# Side-chain swaps in an antibody Fv against CPL3

The target was RNA polymerase II C-terminal domain phosphatase-like 3 (CPL3) from Arabidopsis thaliana.

Target sequence used: FASQKLSLVLDIDHTLLNSAKFNEVESRHEEILRKKEEQDREKPYRHLFRFLHMGMWTKLRPGIWNFLEKASKLYELHLYTMGNKLYATEMAKLLDPKGVLFNGRVISKGDDGDPLDGDERVPKSKDLEGVMGMESSVVIIDDSVRVWPQHKMNLIAVERYLYFPCSRRQFGLLGPSLLEL

Starting Fv, numbered sequentially along each chain: VH: EVQLVQSGAEVKKPGESLKISCKGSGYSFTDYYLGWVRQMPGKGLDWIGIIYPGDSDTRYSPSFQGQVTMSVDKSITTAYLQWNSLKASDTAMYYCARFYEWRQDFTFDYWGQGTLVTVSS VL: DIQMTQSPSSLSASVGDRVTITCRASQSWSKYLNWYQQKPEKAPKSLIYEASSLQSGVPSRFSGSGSGTDFTLTISSLQPEDFATYYCQQYDSYPITFGQGTKLEIK

The structures and binding effects here are model predictions, and experiments might show something different.

Step 1. Heavy-chain F99N appeared to lower predicted affinity, so the starting design remained the current lead. Neither version of this CDR-H3 residue gave a reliable model of the complex, leaving no contacts to explain the drop.

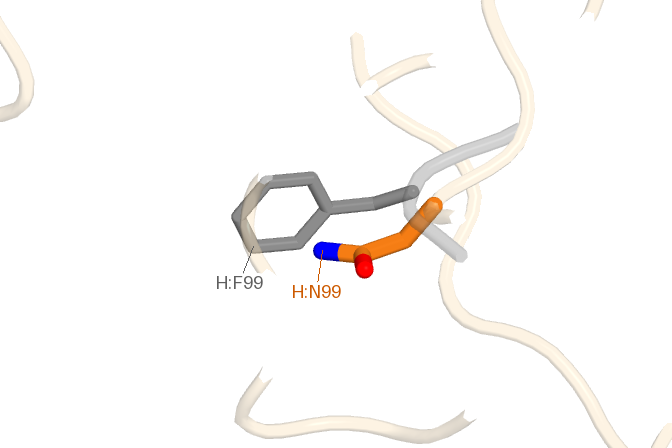
Heavy-chain F99N, with the old binder overlaid on the new pose, the old side chain gray and the new one orange; target residues, blue in close-ups, are too distant to appear here. Each close-up shows one of several predicted models, with close polar atoms joined by dashes; only those that persist from model to model count as bonds in the text.

Step 2. The verdict on light-chain S30D, in CDR-L1, was diminished computed affinity. The antibody's placement was again uncertain before and after, and serine stayed.

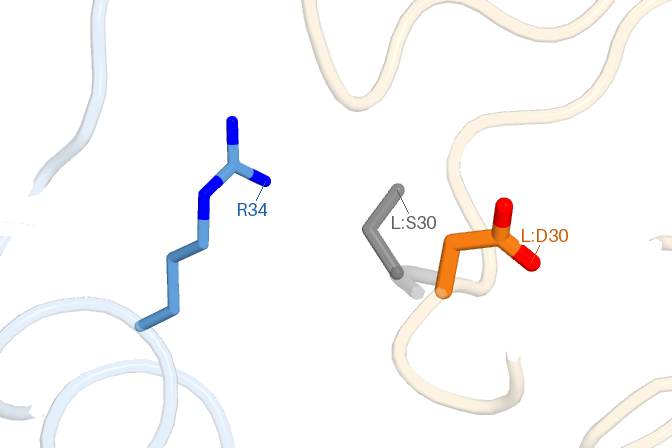
Light-chain S30D with target R34.

Step 3. When the binder took on heavy-chain F99H, the result was a large improvement in predicted binding. The antibody now settled into a well-defined position, with the new histidine against target H53. Histidine offers both a flat ring and hydrogen bonding, which may explain why it outdid phenylalanine and asparagine, each of which offers only one. This became the current lead.

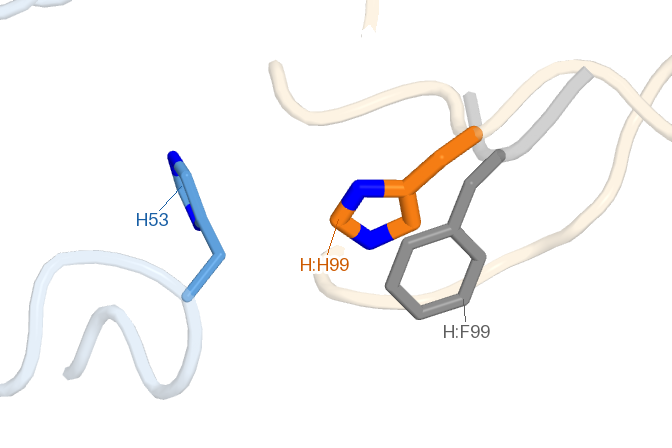
Heavy-chain F99H with target H53.

Step 4. Light-chain K31N made modelled binding far weaker and was dropped. In CDR-L1, the lysine had rested against target E38, formed a salt bridge with E42 and hydrogen-bonded through its backbone to R41. With asparagine, the complex could no longer be placed reliably. A short, neutral side chain was probably a poor substitute for a long, positive one beside two glutamates.

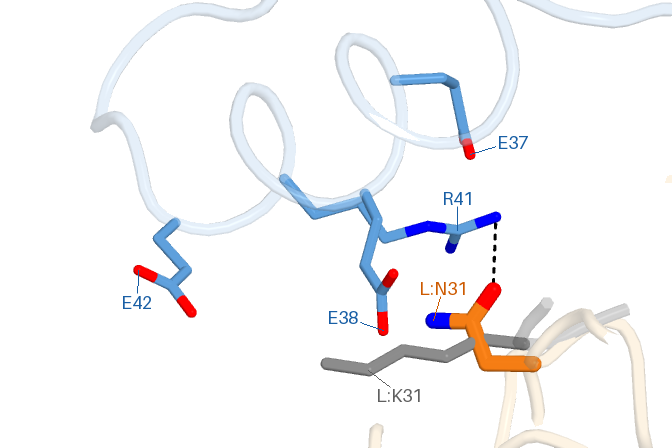
Light-chain K31N with target E37, E38, R41 and E42.

Step 5. With heavy-chain Q104N in CDR-H3, predicted binding probably went down, and the current lead stood. Glutamine had made no consistent target contact, whereas asparagine hydrogen-bonded to target E37 and R46. Other contacts formed around target F51 and H53, but the losses included light-chain E50's salt bridge to target R46 and heavy-chain W102's hydrogen bond to the target K93 backbone. New hydrogen bonds may not pay off when the surrounding interface shifts.

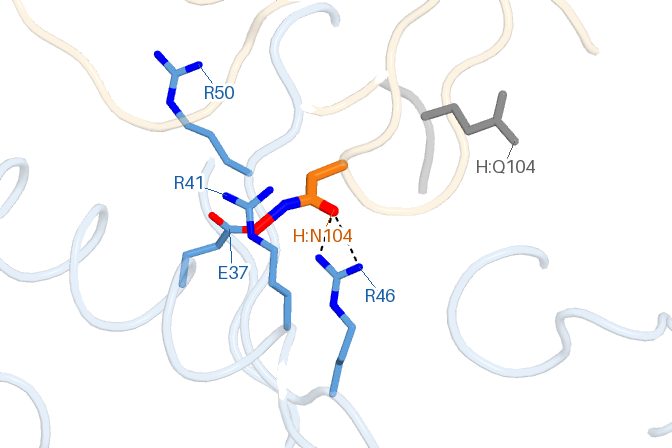
Heavy-chain Q104N with target E37, R41, R46 and R50, the old binder overlaid on the new pose.

Step 6. Light-chain Y94D seemed to leave computed affinity far lower, so tyrosine was kept. Its ring in CDR-L3 had leaned on target L52, and the aspartate variant had no dependable bound structure. Putting a small, charged group beside a leucine likely sacrificed useful hydrophobic contact.

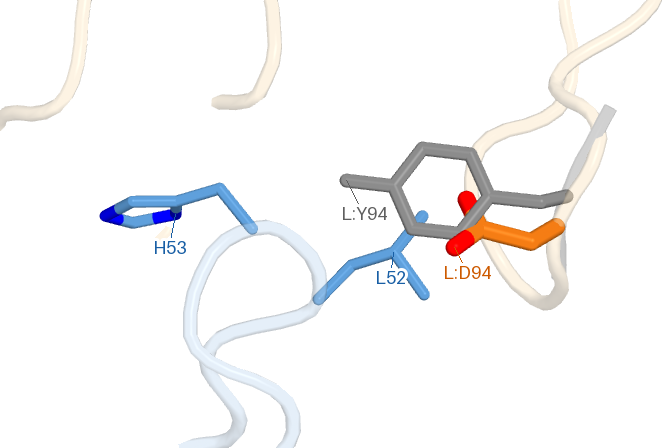
Light-chain Y94D with target L52 and H53.

Step 7. For heavy-chain Q104G, the prediction was improved affinity over the current lead, and the swap was carried forward. Glycine only grazed target R50 and F51, so the benefit was probably indirect. Heavy-chain R103 now met target L94, heavy-chain D105 formed a salt bridge with target R41, and light-chain S67 hydrogen-bonded to target E38. Two hydrogen bonds to target K93 disappeared, as did heavy-chain H99's packing against target H53. Glycine's small size and backbone freedom may have let the loop sit better overall.

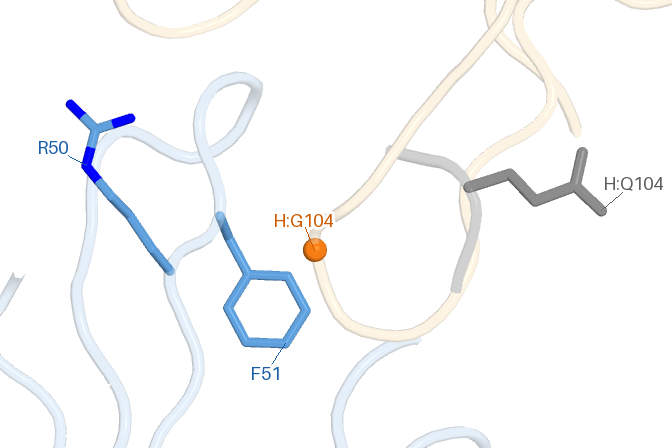
Heavy-chain Q104G with target R50 and F51, the old binder overlaid on the new pose.

Step 8. Giving the binder heavy-chain G104I resulted in a large loss of predicted binding, and glycine stayed. Where glycine had skimmed the target, isoleucine yielded no trustworthy placement. A bulky, beta-branched residue restricts the backbone, which fitted the idea that this position needed room or flexibility.

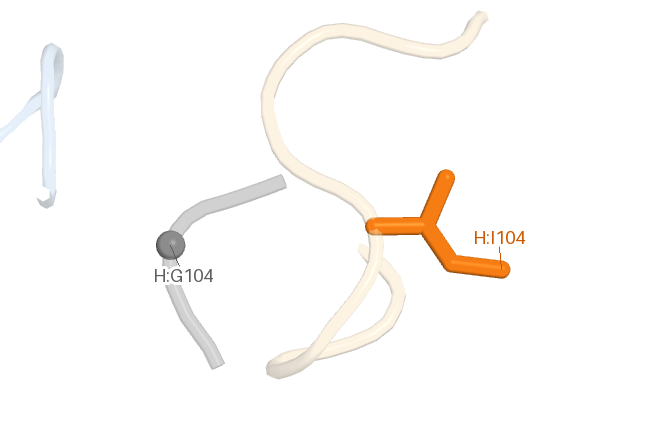
Heavy-chain G104I, the old binder overlaid on the new pose, with no target residue near enough to draw.

Step 9. Heavy-chain F106Y made computed binding stronger and joined the current lead. Phenylalanine at this CDR-H3 position had contacted only target L52. Tyrosine lay across F51, L52 and H53 and hydrogen-bonded to the backbone of the last two. Target H53 also gained packing from heavy-chain I50 and hydrogen bonds from heavy-chain H99 and light-chain Y94. One added hydroxyl apparently helped several residues close around this target loop.

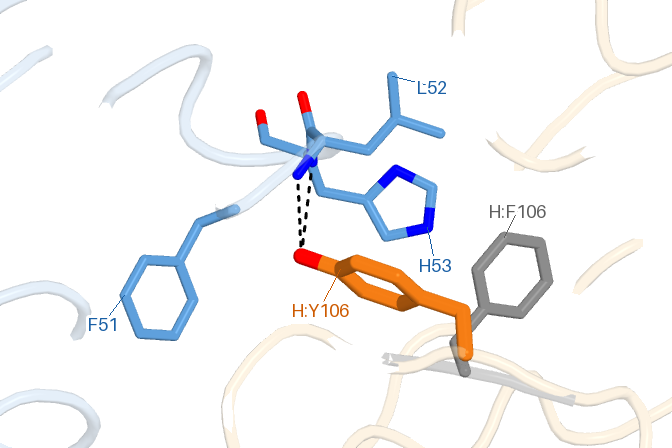
Heavy-chain F106Y with target F51, L52 and H53.

Step 10. With light-chain E50S/Y91I, predicted binding stayed roughly put, and the pair was not kept. In CDR-L2, serine gave up glutamate's salt bridge and most of its contact with target R41. In CDR-L3, isoleucine pressed against target L52, which tyrosine had only brushed. Elsewhere, a hydrogen bond to target K93 appeared while light-chain contacts with target E37 and E38 fell away. Gains and losses may have cancelled.

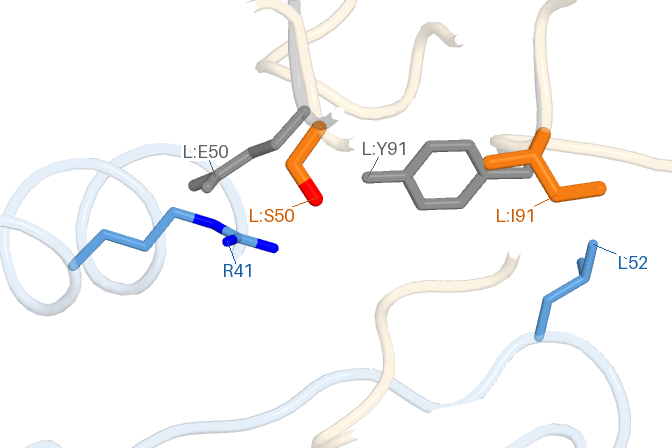
Light-chain E50S/Y91I with target R41 and L52.

Step 11. Heavy-chain D105W/Y106V appeared to leave modelled affinity much lower and was discarded. Aspartate's salt bridge to target R41 gave way to a tryptophan that hardly reached R46. Valine retained contact with target H53 but lost tyrosine's packing against F51 and L52 and both backbone hydrogen bonds. Heavy-chain E101 also lost its hold on target F51 and K93. Either swap could have been costly, and neither was tested alone.

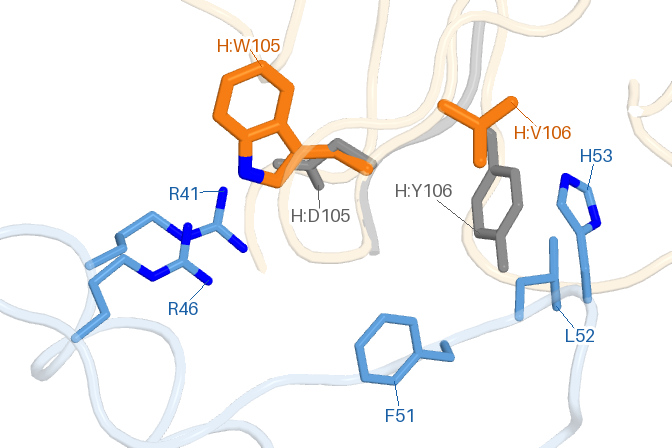
Heavy-chain D105W/Y106V with target R41, R46, F51, L52 and H53.

Step 12. The verdict on heavy-chain R103Q with light-chain E50A was slightly improved predicted affinity, and both entered the current lead. Glutamine in CDR-H3 kept arginine's contact with target F49 and also reached L94, which arginine by then no longer did. Alanine surrendered the salt bridge to target R41, suggesting that this pairing was dispensable. The small gain could not be assigned to either swap.

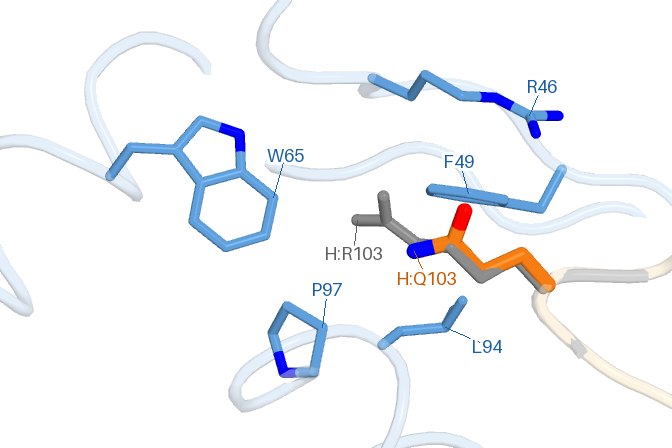
Heavy-chain R103Q with target R46, F49, W65, L94 and P97.

Step 13. When the binder took on light-chain Y32K, the result was essentially no change in computed binding, so tyrosine remained. In CDR-L1 it had hydrogen-bonded to target E37 and lain against E37 and R50. Lysine formed a salt bridge with E37 but sat near the target's positive R41, and light-chain D92 lost its salt bridge to target R50. On this patch of mixed charges, repulsion and lost contacts plausibly offset the attraction.

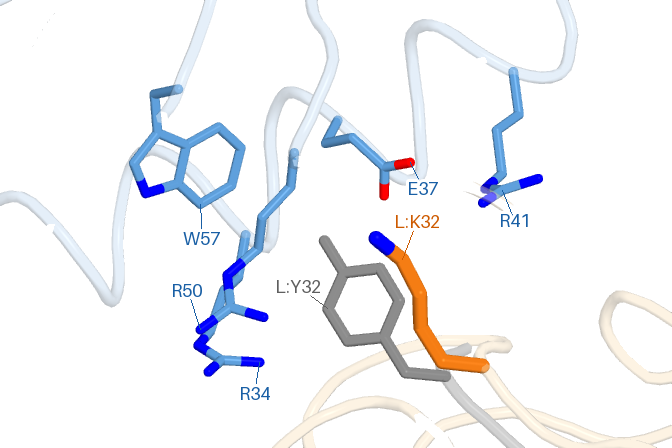
Light-chain Y32K with target R34, E37, R41, R50 and W57.

Step 14. Heavy-chain Y106M made little difference to predicted binding and was not adopted. Methionine still covered target L52 and H53, though without tyrosine's F51 contact or backbone hydrogen bonds. Those bonds therefore seemed optional. Reaching both L52 and H53 may have mattered more, since tyrosine and methionine did so while phenylalanine and valine each reached just one.

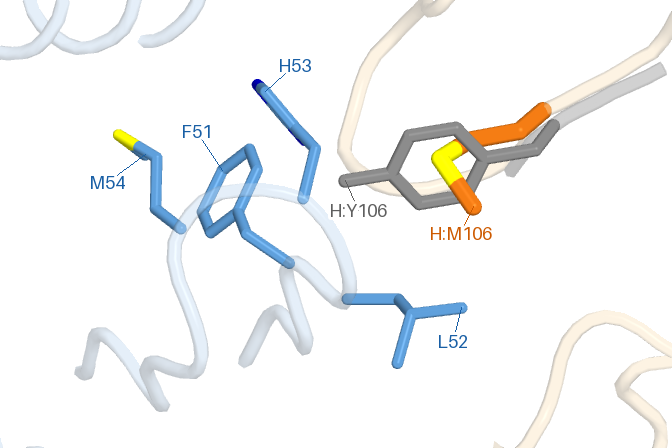
Heavy-chain Y106M with target F51, L52, H53 and M54.

Step 15. With light-chain W29E, modelled binding stayed about level, and the current lead was unchanged. Both side chains in CDR-L1 made only glancing contact with target R34, and glutamate formed no salt bridge to it. Tolerance of such different residues suggested a position on the fringe of the interface.

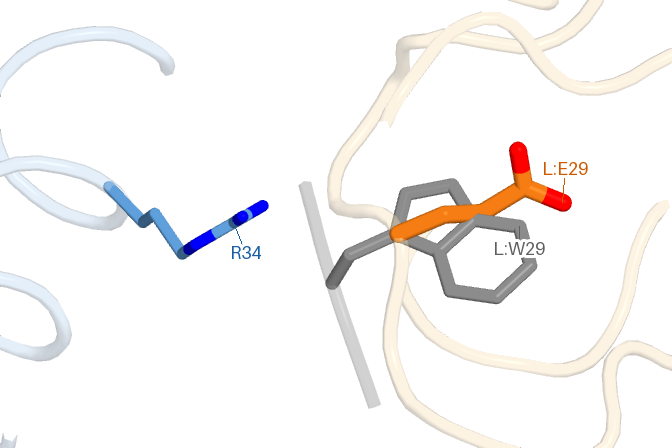
Light-chain W29E with target R34.

The best design overall came from step 12 and was predicted to bind far better than the start. It carried heavy-chain F99H/R103Q/Q104G/F106Y and light-chain E50A.

Final sequence: VH: EVQLVQSGAEVKKPGESLKISCKGSGYSFTDYYLGWVRQMPGKGLDWIGIIYPGDSDTRYSPSFQGQVTMSVDKSITTAYLQWNSLKASDTAMYYCARHYEWQGDYTFDYWGQGTLVTVSS VL: DIQMTQSPSSLSASVGDRVTITCRASQSWSKYLNWYQQKPEKAPKSLIYAASSLQSGVPSRFSGSGSGTDFTLTISSLQPEDFATYYCQQYDSYPITFGQGTKLEIK

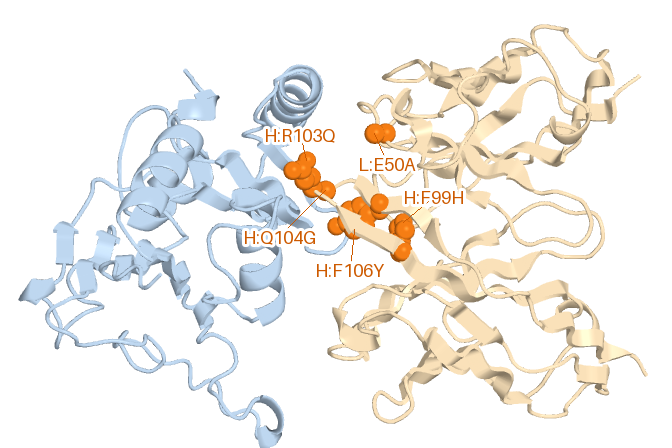
The final complex, with the target pale blue, the binder pale orange and side chains that differ from the start as orange spheres.

For this target, the predictions favor a binder that encloses the loop residues L52 and H53. That means histidine at heavy-chain 99, tyrosine at light-chain 94, and a side chain at heavy-chain 106 that spans both target residues, such as tyrosine or methionine. Heavy-chain Y33 and I50 and light-chain I96 complete the enclosure. Glycine is preferred at heavy-chain 104, perhaps because it helps its neighbors reach the target.

Around that core, the models favor matched charges: heavy-chain E101 with target K93, heavy-chain D105 with target R41, light-chain D92 with target R34 and R50, and light-chain K31 beside target E38. Light-chain positions 29, 32, 50 and 91 look more forgiving. The predictions argue against asparagine at heavy-chain 99 or light-chain 31, aspartate at light-chain 94, isoleucine at heavy-chain 104, and the heavy-chain D105W/Y106V pair.